Substitutions in a minibinder against a bacterial YceI family protein

Target sequence: MRKLLLVYLLTGIFSCAFAGDWQVDSKAKNSIVFNSSTTLLDFEGKTENIDGYIYWEGEKVFGEKNELYFEVQLNTFDTGNGKRDRDMRNDVLHTKSYPVVSFKGNFIKVENSGSHYKVIVKGQMDLHGKKQEMEIPGTIEMMESKMNLKSSFSIFLKDYNIEAPSLAAFIKVAEEIKLDLDFNLKKLENE

Starting binder sequence: ETERERWRRVMNEMTPEELAELIRALRALLAEDDWIDDDDDRDAYAELEAILRVARETYARKINQ

Backbone model:
């Protein structure tokens, strides 16, 4: 009786240590890469400056009251071409008016095998003053104090009232922008 | 395939009228007044000039047929 109670108490305390309040680790390697194409050129843009968190309550990972939020300052994207970066900020994204892209959502599907999770998140992408509901797939590798999140998905410029730039009537930036995310989060200590 | 090879391939499928439109658009972009005098903008400007040269060369070949 006493030995069983002690084991039960220890497992209970240990389970509470995994309740989730996780933030992007700004000291780790984080990235978003977007891929854009035209008839003449393909290019990519990258930022490593991501803020955000994943939260949930209780013992089940990504369980009750779960919440996921990420944001990026759009002027931190770098395409390796200064003229393109200025034009993207000023004429395409209008970053003076809409400086931030953000996503807020909840886990609607969670499948795990050990420390590996396949997830779907449903939420709102807020870009260029337009909000779009999206279901976004991802994979999460969970360790005791570290979490790695990867995702690949597309957005379409038209959905956010963004005019696709064109050099000529038939030399256009594609409407589909492909995104690759690689985020590292750290567990916040509860004291 | 190099970038220059891709440009030539794409432009070979264009009509002289489409190439003329592209040439006008490239010249308008090169003529913008917000170019900065630094290495990054010089590299970007040079890339656009290279595309323009291929477009003008292709146009000239097509109208001589």

The site on the YceI family protein comprised three stretches, largely loop. The binder's first helix lay against target Thr38 to Asp42, and its second against the mostly hydrophobic Leu167 to Ile171. The following loop and third helix faced target Gly80 to Asp87, which includes the positively charged Lys83 and Arg86. All structures and all gains, losses and ties reported here were computed, not measured. Every substitution was made in the binder, on the running best, initially the starting design.

The first step evaluated M14W with E18Y, and the result was a looser predicted binder than the running best. Binder position 14 exchanged target Phe170 for Leu40, while Tyr18 kept the contact with Phe170. Binder Val10 also lost target Thr39, suggesting that the added bulk disturbed the fit.

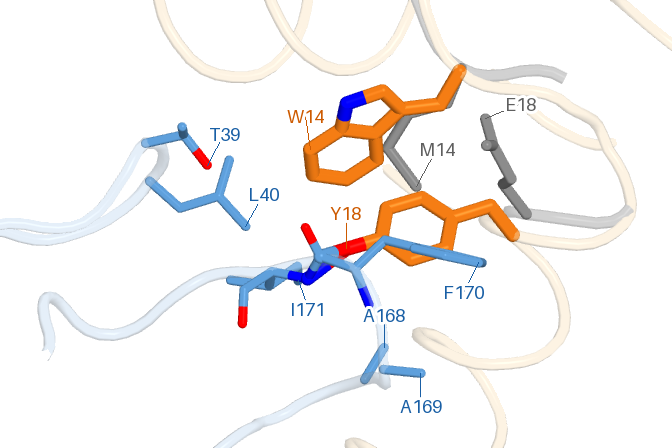
M14W and E18Y near target Leu40 and Phe170, with old side chains gray, new ones orange and target residues blue. Only one of the repeated predictions is pictured each time, with dashes for its possible hydrogen bonds; the text goes by what most predictions agree on, which may be fewer bonds.

The predicted affinity of the E3L, V10H, M11L variant came out behind. In the first helix, Leu3 made no steady contact, Leu11 still touched target Leu40, and His10 added a hydrogen bond to the target's Thr39 backbone. Binder Arg6, however, lost its hydrogen bonds to the Thr38 and Thr39 backbone, possibly a poor exchange.

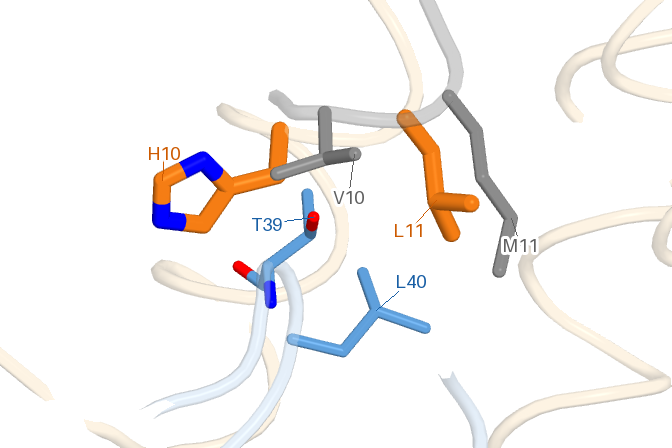
V10H and M11L beside target Thr39 and Leu40.

With L26V, I36G and D41E, modelled binding held steady, and the running best was retained. Val26 still rested on target Leu167, whereas Gly36 nearly lost Arg86. The longer Glu41 kept the salt bridge to target Arg86, reached Gly82 and hydrogen-bonded to the Lys83 backbone, so gains and losses may have cancelled.

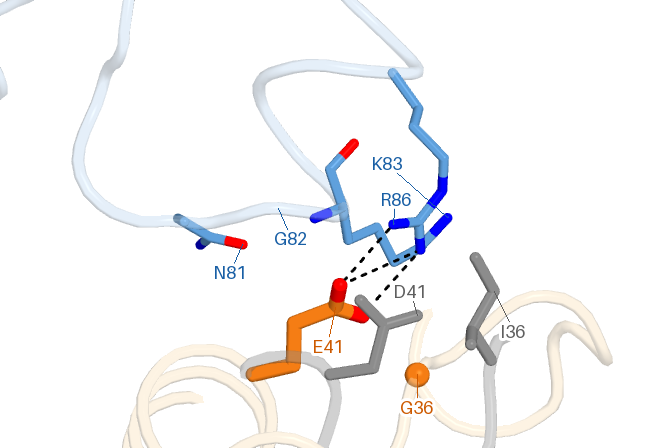
D41E and I36G near target Gly82, Lys83 and Arg86.

Carrying E21Q and L26M, the binder was expected to attach far less firmly. Binder Glu21 had lain against target Ala168 and hydrogen-bonded to the Ala169 backbone. Gln21 lost that bond, and both it and Met26 merely grazed the target, so the second helix apparently lost its grip at both positions.

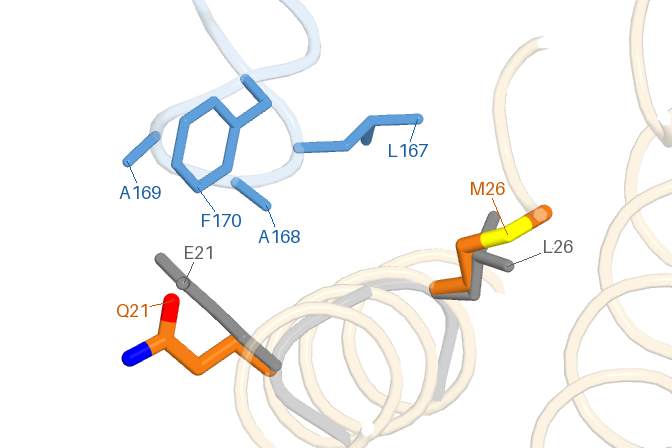
E21Q and L26M beside target Leu167 to Phe170.

R6F, E21W and D40N together produced much looser predicted binding. The variant could not be placed reliably, so its contacts were unknown. Phenylalanine could supply neither the backbone hydrogen bonds of binder Arg6 nor its salt bridge to target Asp42, a plausible cause, although Glu21 was also removed.

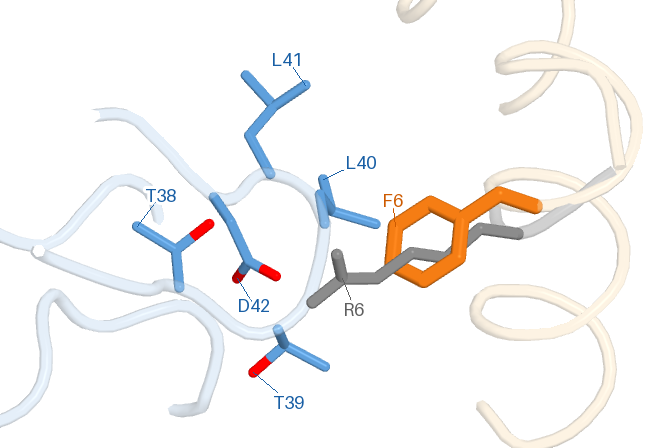
R6F near target Thr38 to Asp42, with the variant laid onto the earlier design's pose.

Next came L22F with I36G, giving a looser binder in the model. In the second helix, Phe22 settled against target Leu40 and Ile171, where leucine had made only glancing contacts, while Gly36 again nearly lost Arg86. The contacts did not explain the decline, although I36G had been tolerated in other company.

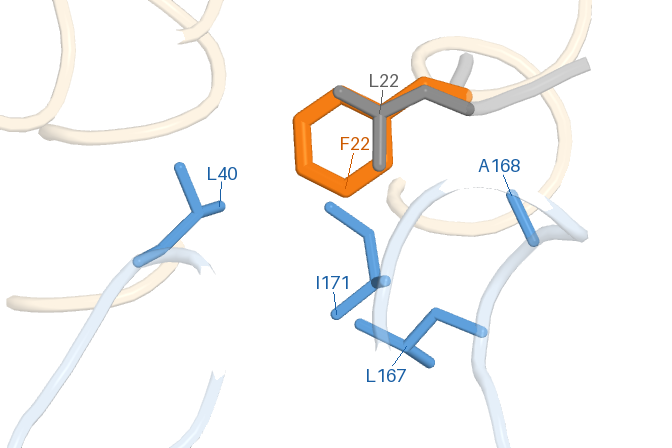
L22F among target Leu40, Leu167 and Ile171.

For L30I, W35E and D40S, computed affinity fell behind the running best. Position 30 had no steady contact before or after, and Ser40 gained a hydrogen bond to the target's Gly82 backbone. Glu35 gave up tryptophan's packing on target Lys83, and binder Asp34 lost its backbone bond to Arg86, hinting at an unsettled loop.

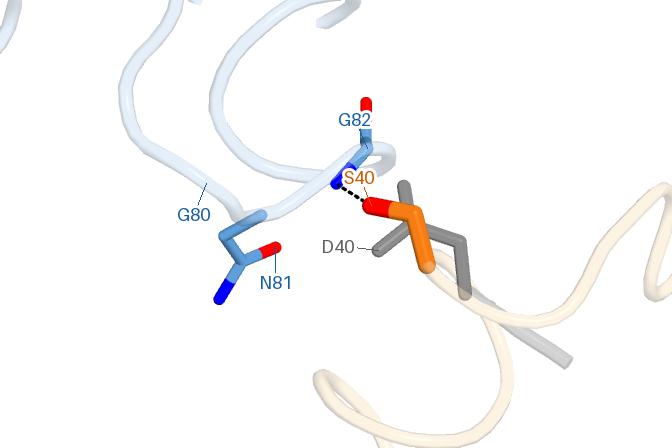
D40S beside target Gly80, Asn81 and Gly82.

When R6L, V10Y and A44Q were tried, predicted binding dropped sharply. Again no dependable binding arrangement emerged. Both variants lacking binder Arg6 thus fared alike, consistent with an anchoring role that hydrophobic residues could not fill, though neither isolated that position.

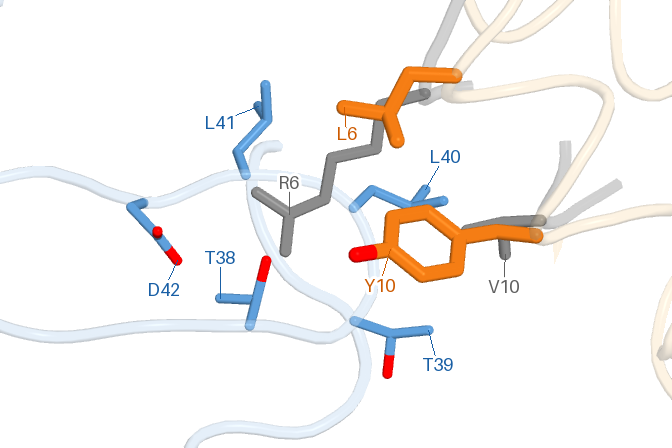
R6L and V10Y near target Thr38 to Asp42.

Bearing L29M and E47Q, the binder was predicted to attach about as firmly as before, and neither substitution was kept. Met29 in the second helix and Gln47 in the third turned marginal contacts into packing on target Leu167 and Leu41, respectively. The closer fit brought no evident benefit.

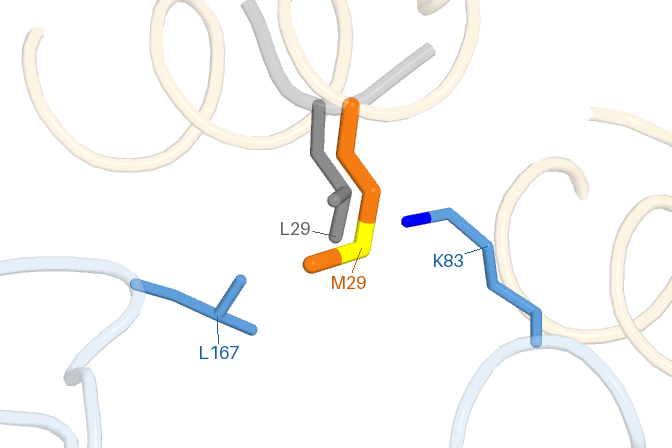
L29M near target Lys83 and Leu167.

L29V, I36T and E47D yielded looser computed binding. Val29 still only brushed target Lys83 and Leu167, Thr36 drew back from Arg86, and Asp47 had no steady partner. Each new side chain was smaller, and together they probably reached the target less well.

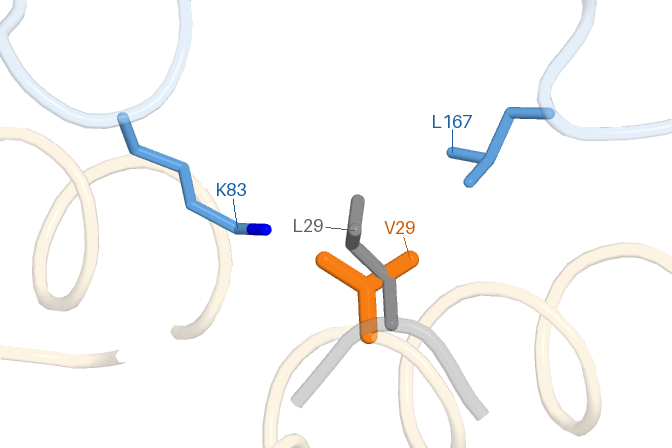
L29V near target Lys83 and Leu167.

The combination under evaluation was then L26M, L29M and E47R, which made a looser predicted binder. Met29 again met target Leu167, but Met26 lost it, echoing the earlier L26M variant. Arg47 also brought a positive charge close to target Arg84, where repulsion was likely.

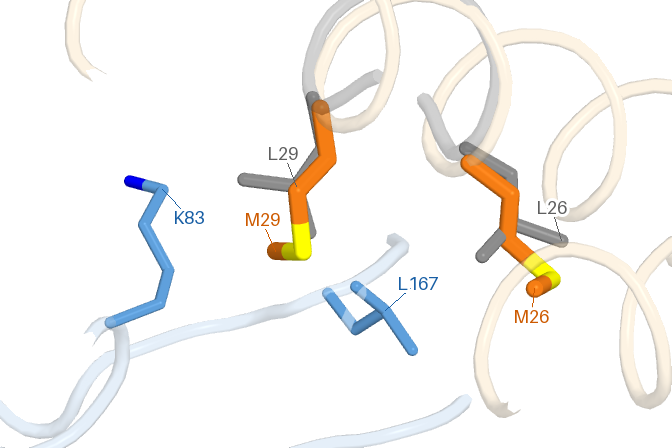
L26M and L29M near target Lys83 and Leu167.

Set against the running best, the E18N, W35F variant trailed in modelled affinity. Asn18 still touched target Phe170, and Phe35 still touched Lys83. The smaller side chains may have covered less surface, but the contacts gave no clear explanation.

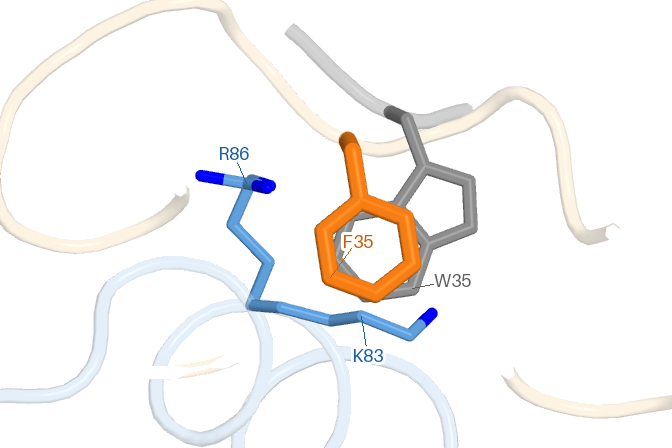
W35F beside target Lys83 and Arg86.

On trying E18Q with Y45K, predicted binding rose, and this variant became the running best. Gln18 lay against target Phe170 as glutamate had, position 45 in the third helix had no steady contact either way, and binder Met11 lost target Leu40. The contacts did not account for the gain. Both substitutions made the binder less negative overall, but neither could be credited alone.

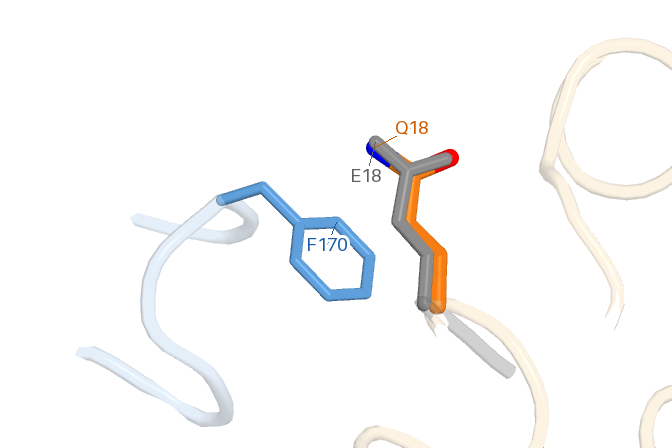
E18Q beside target Phe170.

With L22M and E32H added, the binder was expected to hold less firmly. Leu22, which now rested on target Leu40 and Leu167, kept only the latter as methionine. In the loop, His32 replaced the salt bridge to target Lys83 with a hydrogen bond and packing, perhaps a weaker arrangement despite relieving the like charge near Asp87.

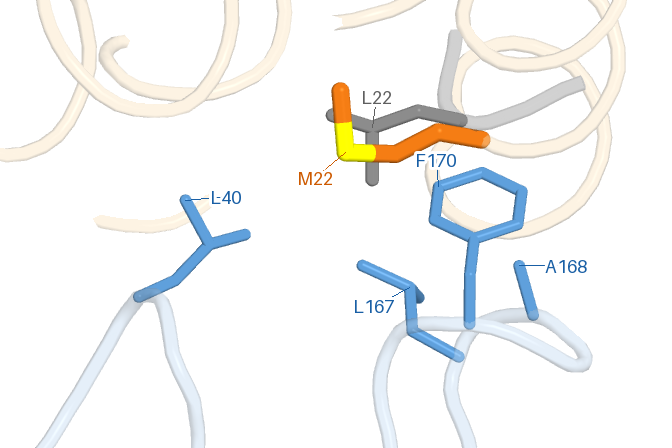
L22M near target Leu40, Leu167 and Phe170.

L29F, D40S and E47Q produced tighter predicted binding, and all three were carried forward. Phe29 spanned target Lys83 and Leu167, which leucine had scarcely reached. Ser40 hydrogen-bonded to the target's Gly82 backbone and Gln47 met Leu41, although binder Leu22 lost its packing on Leu40 and Leu167. D40S and E47Q had each appeared before without an overall gain, so the ring, suited to covering both leucine and the lysine's aliphatic stem, was a plausible but unproven contributor.

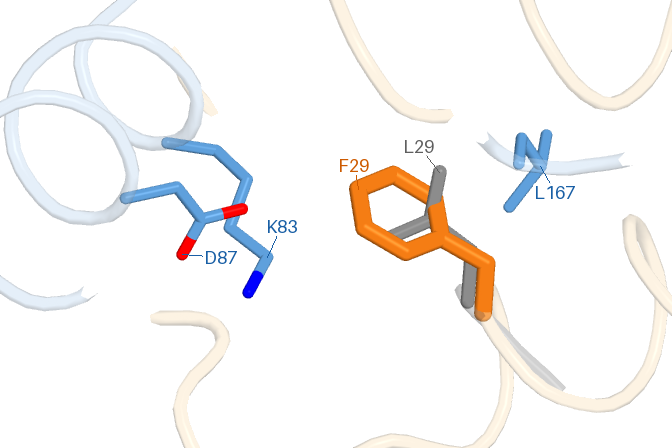
L29F near target Lys83, Asp87 and Leu167.

The E3R, A25V, F29Q variant gave a looser binder by prediction. Arg3 had no steady partner, and Val25 touched target Leu167 as alanine had. The polar Gln29 only skimmed target Asp87 and Leu167, supporting the inference that the aromatic ring had been useful.

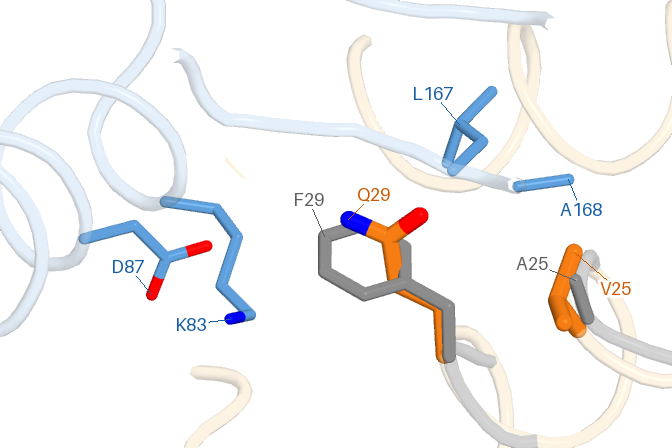
F29Q and A25V near target Lys83, Asp87 and Leu167.

For A25E, E32Q and A44D, computed affinity came out lower. Position 25 shifted from target Leu167 to Ala168, Gln32 traded the Lys83 salt bridge for a hydrogen bond, and binder Arg6 lost its packing on target Leu41. A new hydrogen bond from Asp44 to target Asn81 evidently did not compensate.

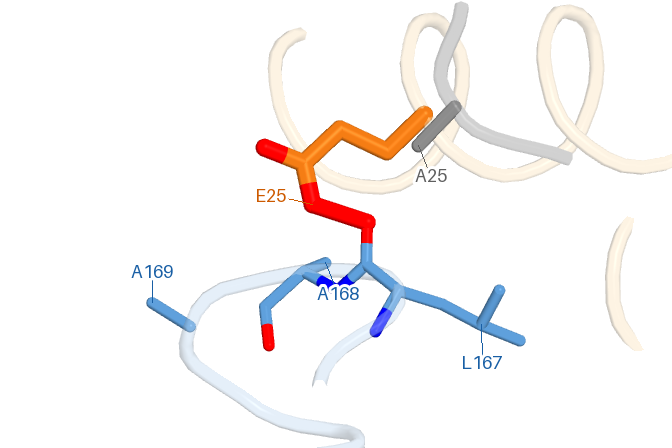
A25E beside target Leu167, Ala168 and Ala169.

The best design overall carried E18Q, L29F, D40S, Y45K and E47Q. It had a confidently modelled interface and was predicted to bind far better than the starting design.

Final binder sequence: ETERERWRRVMNEMTPEQLAELIRALRAFLAEDDWIDDDSDRDAKAQLEAILRVARETYARKINQ

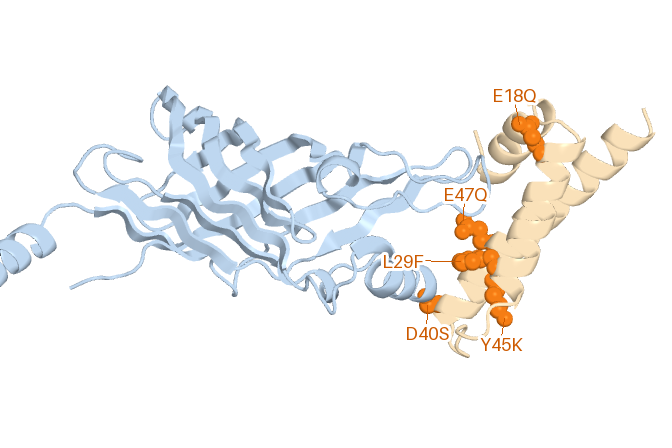
The final complex, with the target pale blue, the binder pale orange and side chains that differ from the start as orange spheres.

Although no substitution was tested alone, the predictions favored a distinct chemistry for each stretch of the target. At Thr38 to Asp42, they favored binder Arg6 for backbone hydrogen bonds and a salt bridge, with Trp7, Val10 and Met11 around target Leu40 and a neutral Gln47 against Leu41. At Leu167 to Phe170, they favored hydrophobic binder residues: Met14, Leu22, a small Ala25, leucine or possibly valine at 26, and an aromatic Phe29 that also reached target Lys83. At Gly82 to Arg86, they favored acidic side chains at binder positions 32, 34 and 41, packing from Trp35 and Ile36, and Ser40 bonding to the backbone.

The predictions disfavored variants with a hydrophobic residue at binder position 6, methionine at 26, a neutral residue at 32, valine or glutamine at 29, or arginine at 47. Replacing binder Glu21 also accompanied large predicted losses, although it made no steady contact in the final model. Added contacts often brought no predicted gain, particularly when existing ones were lost.